Student: The target is a helix-turn-helix transcriptional regulator from Coprobacillaceae: MSSKKLPLITLRKTRLKNNLRQKDIAYVLGCTTQYYSQLERGINVLSYDYATRLALMFNTTPDELFFEEYKKVYIKM

The starting antibody Fv, with each chain numbered sequentially, is: VH: EVQLVESGGGLVQPGGSLRLSCAASGFSSGIIMYDWVRQAPGKGLEWVADVDYQIERTIYNQRFKGRFTLSVDRSKNTLYLQMNSLRAEDTAVYYCARSYLSNRAFDYWGQGTLVTVSS VL: DIQMTQSPSSLSASVGDRVTITCKASQDISSSLAWYQQKPGKAPKLLIYSASSLQTGVPSRFSGSGSGTDFTLTISSLQPEDFATYYCQQYDTSPWTFGQGTKVEIK

Predicted structure:
């Protein structure tokens, strides 16, 4: 049972580049700040729905925001 | 330059309905929020609702949820405030305002549109 | 809801006076506070954001200070165009709330 975390580093960097607190993003997503923090830290699984909303919020694509972290996991296989 | 133009205000009887419009124009970069803020005659300012422009999520001041509905037409860059079951205490100038998600200070305001609820 | 209480509710002043308006939040809002100026028949105009940052195009005689719960707007030398009503607003926690306003009148 792998509990391997996948921190969403590009998401965190994008948030900080925009001068946003985690609570600011949580407000627009409609979730708690704790839930968003757990997404960013890789504790909670990122759904495609949230991936899409986050990408739209930052005017980018899910690929640009998330694919590099997830690709590294699969390429090792 | 950013411009916000409200319309749709007027005189309505208690229990009636009105739809306000806010036409937004001008260049914006960043994560934009649009808001409705109202001001009763001779009174202070009260936040009504906001929407994130990108994902169109609407959030309401709980006092108005159920009676007021905010919606967006991205093709016209226009947002709407549908107001139902109007009461005398809803008499106010309604402003459309803009902010960034990172800084919820309202840097642009429309001219306002007056809603009068009276018998 | 976070209550914002301004003091005073009104004041009379002369051109050239130093004017100070305070705003108290019912809980810690960090620096998530804005100040607005409103003249009769007009929409509010943003003066200060993030408690102390001056909005572009606003004269340097306006300044803001404070953090947490206690905030101050200062007009260092009042000008004729500064006679207006001033509002503070918190944007730390929704619903966003405003102070009741401070009317600055000519003496």
């Amino acid at each position: 049972m792998s509990s391997k975390k996948l921190p969403l580093i590009t998401l965190r960097k994008t948030r900080l580049k925009n001068n946003l607190r985690q609570k600011d993003i949580a407000y627009v997503l409609g979730c708690t700040t704790q839930y968003y923090s757990q997404l960013e830290r890789g504790i909670n699984v990122l759904s495609y729905d949230y991936a899409t909303r986050l990408a739209l919020m930052f005017n980018t694509t899910p690929d640009e925001l998330f694919f590099e972290e997830y690709k590294k996991v699969y390429i090792k296989m | 330059e950013v411009q916000l133009v409200e319309s749709g205000g007027g005189l309505v009887q208690p229990g009636g309905s009105l739809r306000l419009s806010c036409a937004a124009s001008g260049f914006s970069s960043g994560i934009i929020m649009y808001d409705w803020v109202r001001q009763a005659p001779g009174k202070g300012l009260e936040w009504v609702a906001d929407v994130d422009y990108q994902i169109e999520r609407t959030i309401y001041n709980q006092r108005f949820k159920g009676r007021f509905t905010l919606s967006v037409d991205r093709s016209k860059n226009t947002l709407y405030l549908q107001m139902n079951s109007l009461r005398a205490e809803d008499t106010a100038v309604y402003y459309c305002a803009r902010s960034y998600l990172s800084n919820r200070a309202f840097d642009y305001w429309g001219q306002g549109t007056l809603v009068t609820v009276s018998s | 809801d976070i209550q914002m209480t301004q003091s005073p509710s009104s004041l009379s002043a002369s051109v050239g006076d130093r004017v100070t308006i305070t705003c108290k939040a019912s809980q810690d809002i960090s620096s998530s506070l804005a100040w607005y100026q409103q003249k009769p028949g007009k929409a509010p105009k943003l003066l200060i954001y993030s408690a102390s940052s001056l909005q572009t195009g606003v004269p340097s005689r306006f300044s803001g200070s404070g953090s947490g719960t206690d905030f101050t707007l200062t007009i260092s030398s009042l000008q004729p165009e500064d006679f207006a009503t001033y509002y503070c607003q918190q944007y730390d926690t929704s619903p966003w709330t405003f102070g009741q306003g401070t009317k600055v009148e000519i003496k």

None of these binders has been made or assayed; structures and outcomes alike are predictions.

The first mutant is heavy M33->L + heavy I55->V + light D92->W. Heavy M33 touches target V28, heavy I55 meets target V28, R53 and L56, and light D92 forms salt bridges with target R21 and K23. Tighter or looser binding?

Tutor: Looser, by prediction, so the start remains the reference. Heavy L33 only grazes target Y27, heavy V55 trades target L56 for M57, and light W92 loses the salt bridges. Any of these could contribute.

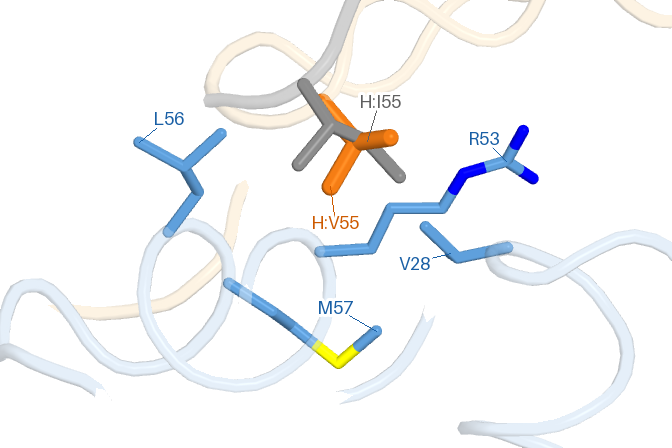
Heavy I55->V, with the old side chain gray, the new one orange, and target V28, R53, L56 and M57 blue. These views use one predicted model apiece and draw its polar contacts as dashes; the discussion ignores those that don't recur across predictions.

Student: Light S94 and W96, in CDR-L3, both rest against target Y27. Is light S94->M + light W96->Y a gain, a loss or neutral?

Tutor: A predicted loss. Light M94 still meets target Y27, but light Y96 makes no lasting contact, perhaps because its smaller ring falls short.

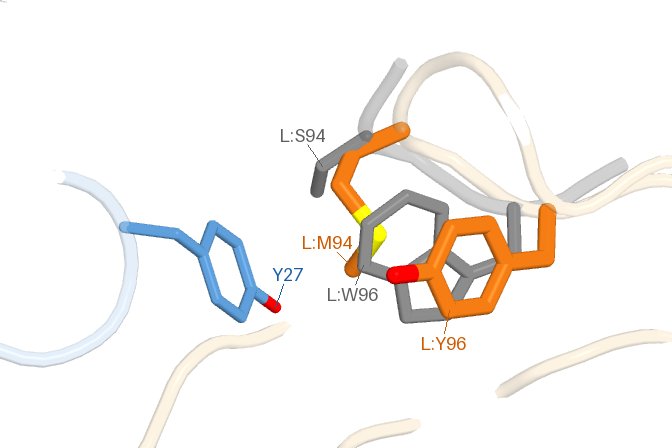
Light S94->M + light W96->Y beside target Y27.

Student: Light S32 and Y91 just brush target R21, while light D92 pairs with target R21 and K23. What's the verdict on light S32->R + light Y91->W + light D92->W?

Tutor: Indifferent: no real change is predicted, and the reference stays. Light R32 lies against target R21 despite their like charges, and light W91 hardly touches it. Light W92 leans on it and makes backbone hydrogen bonds with target R21 and K23. The added packing may offset the poorer charge match.

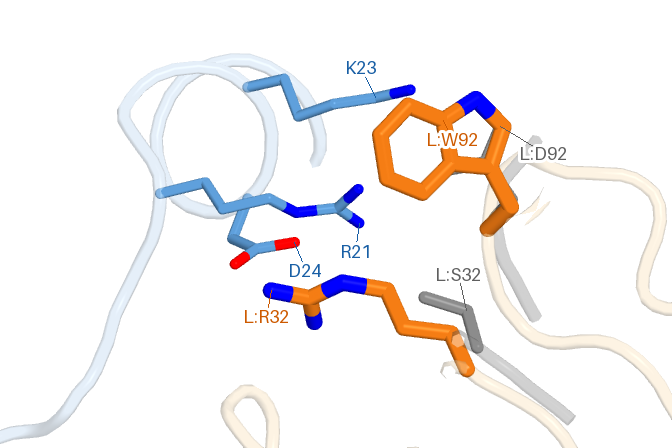
Light D92->W + light S32->R with target R21, K23 and D24.

Student: Would you expect heavy Q54->K + light D92->Y to destabilise the complex? Heavy Q54 skims target L56 and M57, and light D92 has those salt bridges.

Tutor: Yes, severely in the prediction. No reliable binding arrangement emerges, so contacts can't explain it.

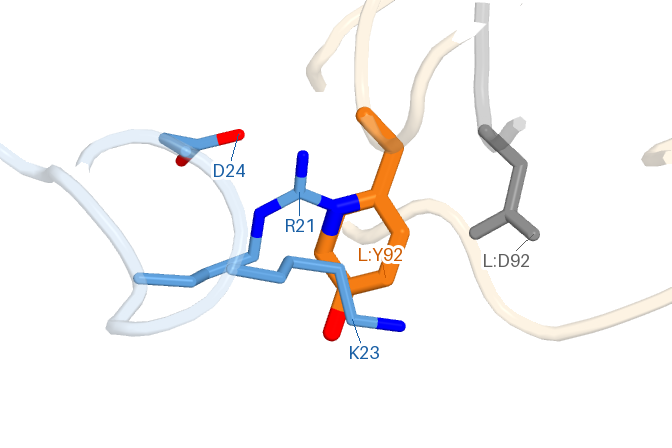
Light D92->Y with target R21, K23 and D24.

Student: Heavy D50 hydrogen-bonds to target Y27, and heavy Q54 is peripheral. With heavy D50->Y + heavy Q54->H as the only differences, would binding remain the same?

Tutor: No, it is predicted to fall sharply. The binder's placement is uncertain, so crowding of target Y27 by the new tyrosine is only a guess.

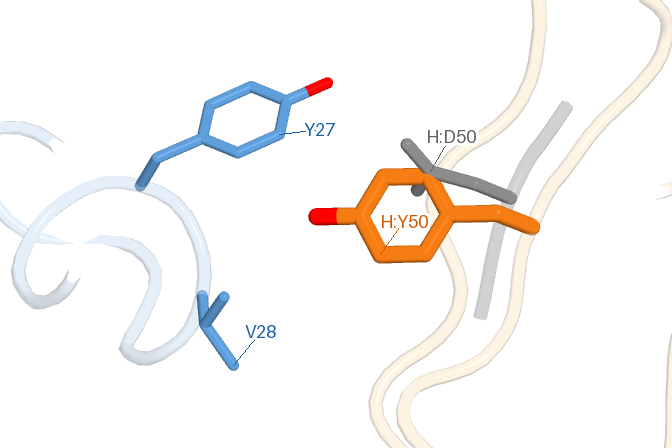
Heavy D50->Y with target Y27 and V28.

Student: Heavy R57 lies against target V28, and light S94 against target Y27. Tighter or looser after heavy R57->L + light S94->L?

Tutor: Much looser, as modelled. There is no trustworthy structure to show which leucine matters.

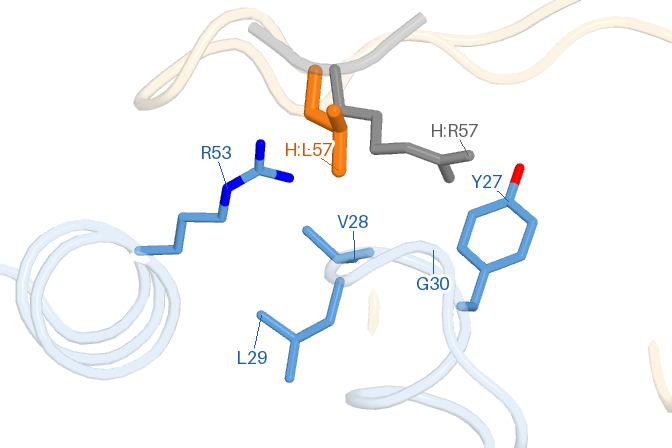
Heavy R57->L with target Y27, V28, L29, G30 and R53.

Student: Heavy I31 covers target M57 and F58, heavy I59 meets target Y27, and heavy L101, in CDR-H3, nestles against target L20, D24 and V28. How would you label heavy I31->V + heavy I59->L + heavy L101->F?

Tutor: A large predicted loss, with no dependable placement. All three stay hydrophobic, which suggests that shape matters somewhere among them.

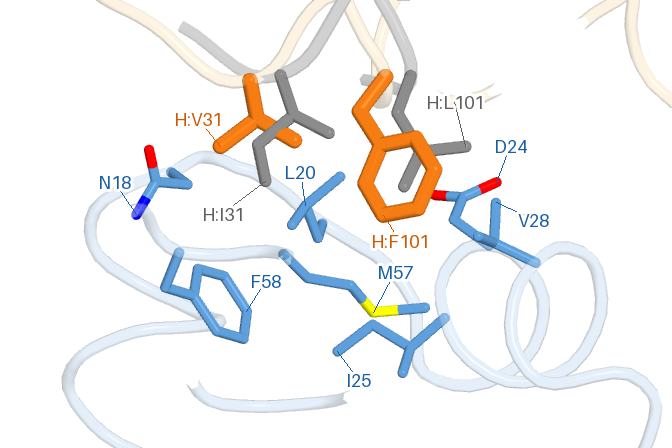
Heavy L101->F + heavy I31->V with target N18, L20, D24, I25, V28, M57 and F58.

Student: What's the verdict on heavy R57->H + light D92->Y? The arginine touches target V28, and the aspartate pairs with target R21 and K23.

Tutor: Unfavorable: weaker predicted binding. Heavy H57 touches target V28 and G30, while light Y92 keeps only a backbone hydrogen bond to target K23. The lost salt bridges may go uncompensated here.

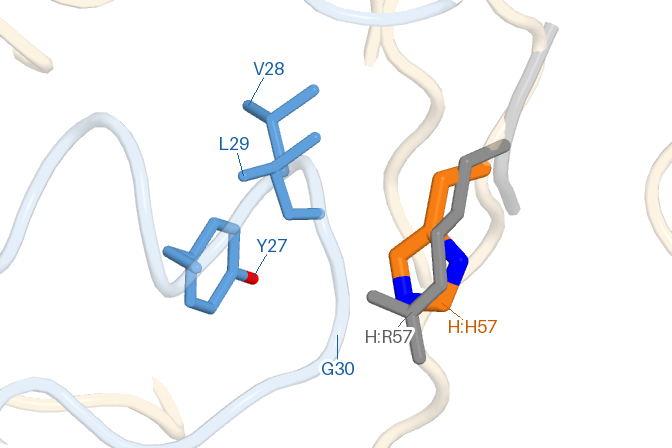
Heavy R57->H with target Y27, V28, L29 and G30.

Student: Heavy D52 contacts target V28, heavy I59 contacts target Y27, and light Y91 grazes target R21. Would heavy D52->W + heavy I59->L + light Y91->R destabilise the complex?

Tutor: Yes, that is the prediction. Heavy W52 adds target M57 and heavy L59 keeps target Y27, but heavy M33 loses target V28. Heavy R104 pairs with target D24 yet nears target R21, which light R91 also grazes. Bulk or charge repulsion may outweigh the gains.

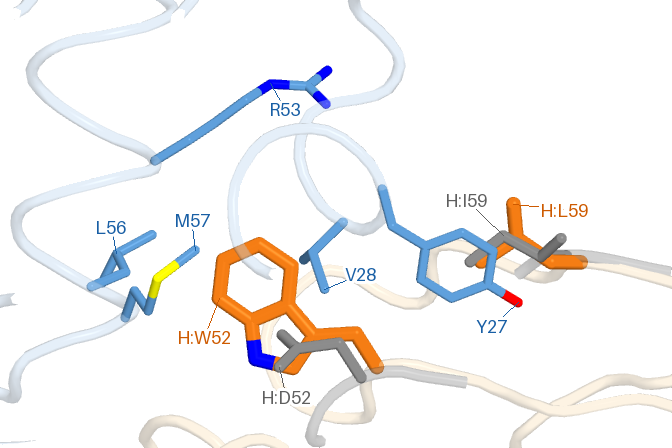
Heavy D52->W + heavy I59->L with target Y27, V28, R53, L56 and M57.

Student: Heavy I59 sits on target Y27, and light S32, in CDR-L1, scarcely reaches target R21. With only heavy I59->V + light S32->D, would binding remain the same?

Tutor: No, it is predicted to increase, and this becomes the reference. Heavy V59 keeps target Y27. Light D32 forms salt bridges with target R21 and K23, while light D92 now pairs only with the lysine. An extra acid beside this basic patch is the likely benefit, though neither mutation is tried alone.

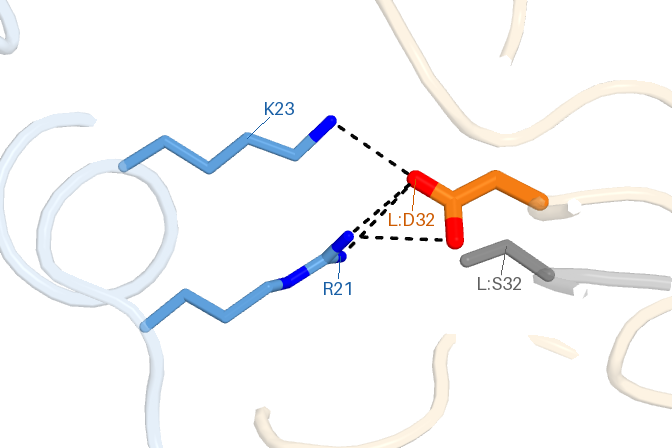
Light S32->D with target R21 and K23.

Student: Now heavy M33 touches target Y27 and V28, heavy D50 bonds to target Y27, and light D92 pairs with target K23. Tighter or looser after heavy M33->P + heavy D50->Y + light D92->Y?

Tutor: Looser in the prediction, and the binder sits differently. Heavy P33 has no steady partner, heavy Y50 hydrogen-bonds to target N18 and N19, and light Y92 brushes target K17. Removing several anchors together probably lets it shift.

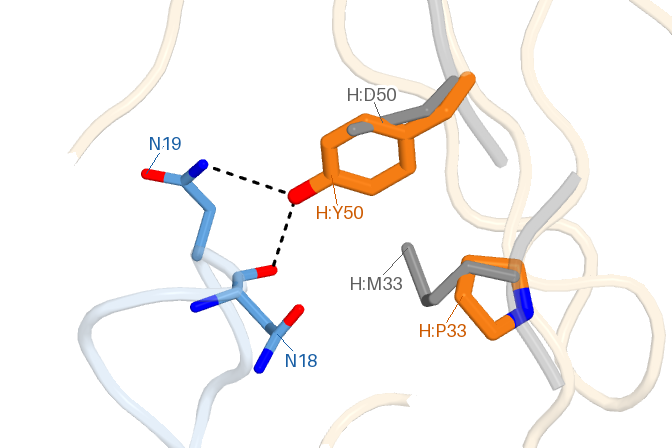
Heavy D50->Y + heavy M33->P with target N18 and N19, the old binder overlaid on the new arrangement.

Student: Heavy Q54 touches target M57, heavy I55 meets target V28, R53 and L56, and heavy L101 meets target L20, D24 and V28. Gain, loss or neutral for heavy Q54->G + heavy I55->V + heavy L101->F?

Tutor: A computed loss. Heavy G54 makes little contact, and heavy V55 exchanges target L56 for M57. Heavy F101 leaves target L20 and D24 for M57, which heavy I31 loses. The ring may fit poorly where leucine sat.

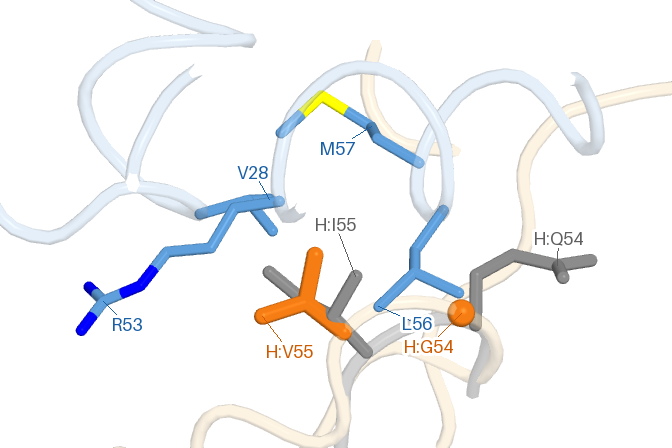
Heavy I55->V + heavy Q54->G with target V28, R53, L56 and M57.

Student: Heavy Q54 rests on target M57, while heavy R57 now bonds to target Y27's backbone and touches target L29 and G30. Your verdict on heavy Q54->K + heavy R57->Y?

Tutor: Indifferent, by prediction, so neither is kept. Heavy K54 touches target L56 and hydrogen-bonds to target N59, and heavy Y57 spreads over target V28, L29 and G30. These contacts may balance those lost.

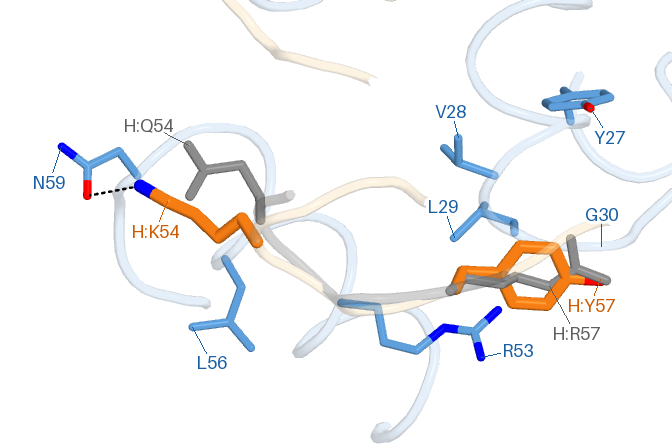
Heavy R57->Y + heavy Q54->K with target Y27, V28, L29, G30, R53, L56 and N59.

Student: Heavy D50 bonds to target Y27, and heavy S102 skims target N18, N19, L20 and D24. Would heavy D50->E + heavy S102->Y destabilise the complex?

Tutor: Yes, a large destabilisation is predicted. Heavy E50 keeps its bond and heavy Y102 meets target N19, but heavy R57's backbone bond moves to target V28 and heavy Q54 loses target M57. The larger side chains may strain the fit, though the contacts hardly explain so steep a drop.

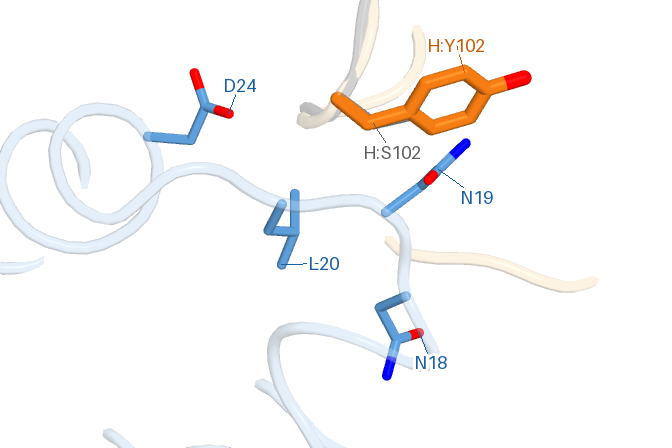
Heavy S102->Y with target N18, N19, L20 and D24.

Student: Heavy R57 holds target Y27's backbone, and light D92 pairs with target K23. If heavy R57->I + light D92->Q were the only differences, would binding stay the same?

Tutor: No, it is expected to decrease. Heavy I57 touches only target V28, and light Q92 hydrogen-bonds to target K23 without a salt bridge. Reduced reach and lost charge may both count.

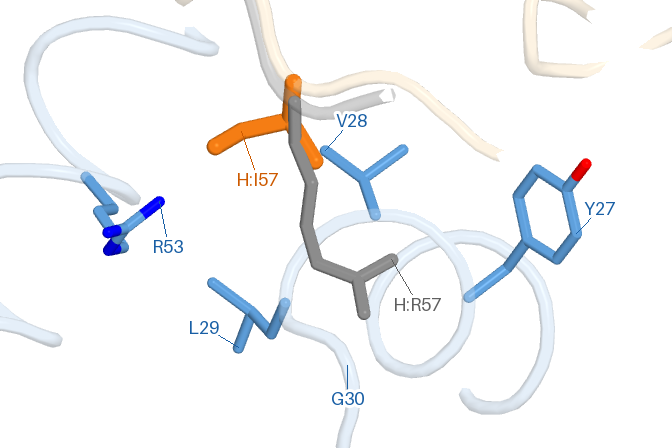
Heavy R57->I with target Y27, V28, L29, G30 and R53.

Student: Tighter or looser after heavy R57->Q + light D32->E? The arginine has that backbone bond, and the aspartate bridges target R21 and K23.

Tutor: Looser, as computed. Heavy Q57 touches target V28 and hydrogen-bonds to target R53, while light E32 pairs only with target R21. The longer acid may be poorly placed to serve both basic residues.

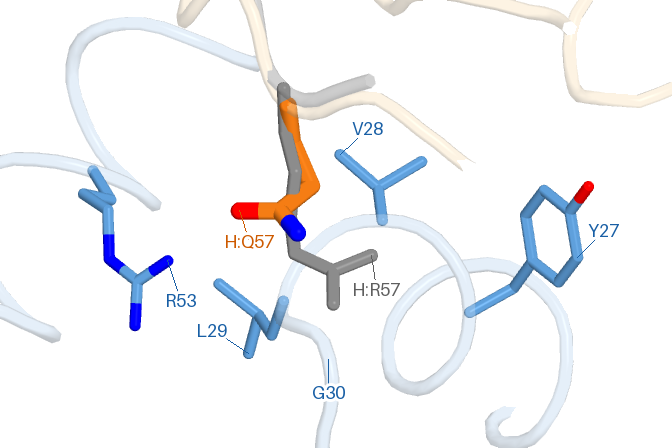
Heavy R57->Q with target Y27, V28, L29, G30 and R53.

Student: Heavy L101 sits against target L20, D24 and V28, and light D32 and D92 engage the basic patch. How would you label heavy L101->H + light D32->Q + light D92->Q?

Tutor: A large predicted loss. No convincing complex emerges, but losing a hydrophobic anchor along with both acids is a plausible cause.

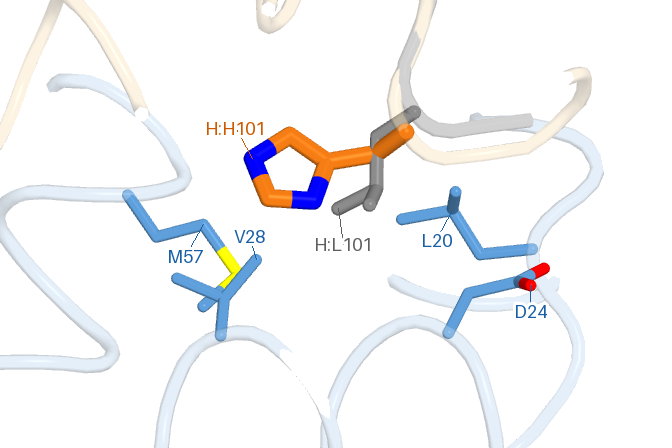
Heavy L101->H with target L20, D24, V28 and M57, the mutant overlaid on the reference's arrangement.

Student: Heavy D52 touches target V28, heavy R57 engages target Y27, L29 and G30, and heavy V59 touches target Y27. What's the verdict on heavy D52->L + heavy R57->Y + heavy V59->I?

Tutor: Favorable: stronger predicted binding, making this the reference. Heavy L52 covers target V28 and M57, heavy Y57 meets target V28, and the restored heavy I59 keeps target Y27, though heavy I55 leaves target V28. Leucine plausibly suits this nonpolar patch better than an acid, but its effect isn't isolated.

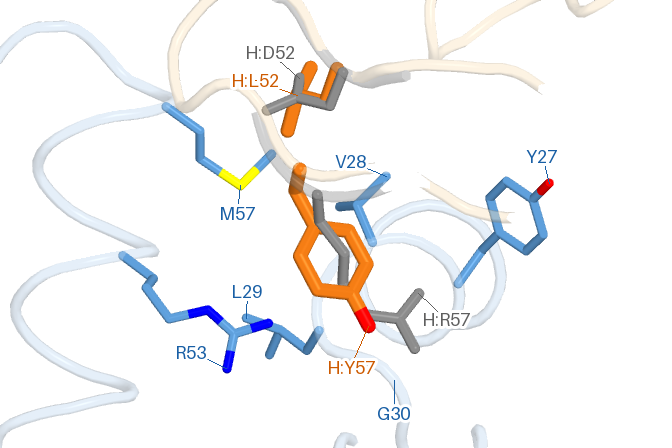
Heavy R57->Y + heavy D52->L with target Y27, V28, L29, G30, R53 and M57.

Student: Which design is best overall?

Tutor: That one, carrying heavy D52->L + heavy R57->Y + light S32->D. It is predicted to bind far better than the start, with moderate confidence in its interface: VH: EVQLVESGGGLVQPGGSLRLSCAASGFSSGIIMYDWVRQAPGKGLEWVADVLYQIEYTIYNQRFKGRFTLSVDRSKNTLYLQMNSLRAEDTAVYYCARSYLSNRAFDYWGQGTLVTVSS VL: DIQMTQSPSSLSASVGDRVTITCKASQDISSDLAWYQQKPGKAPKLLIYSASSLQTGVPSRFSGSGSGTDFTLTISSLQPEDFATYYCQQYDTSPWTFGQGTKVEIK

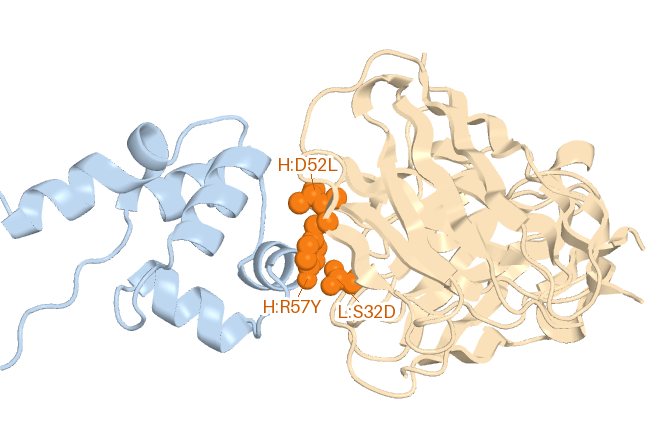
The final complex, with the target pale blue, the binder pale orange and side chains differing from the start as orange spheres.

Student: What does this target want from a binder?

Tutor: The predictions favor nonpolar side chains over target L20, V28, L56, M57 and F58, supplied by heavy I31, M33, L52, I55 and L101, with the ring of heavy Y57 alongside. Around target Y27, they favor a hydrogen bond from heavy D50 and packing from heavy I59, small light S94 and broad light W96. For target R21 and K23, they favor short acids at light 32 and 92.

Mutations always come in groups here, so the cautions are tentative. The predictions discourage enlarging heavy 50 or 102, shortening heavy 55, putting a ring at heavy 101, and replacing heavy M33 or light W96. At heavy 57, only arginine and tyrosine appear in designs that hold up, and removing the acid at light 92 usually accompanies weaker predicted binding.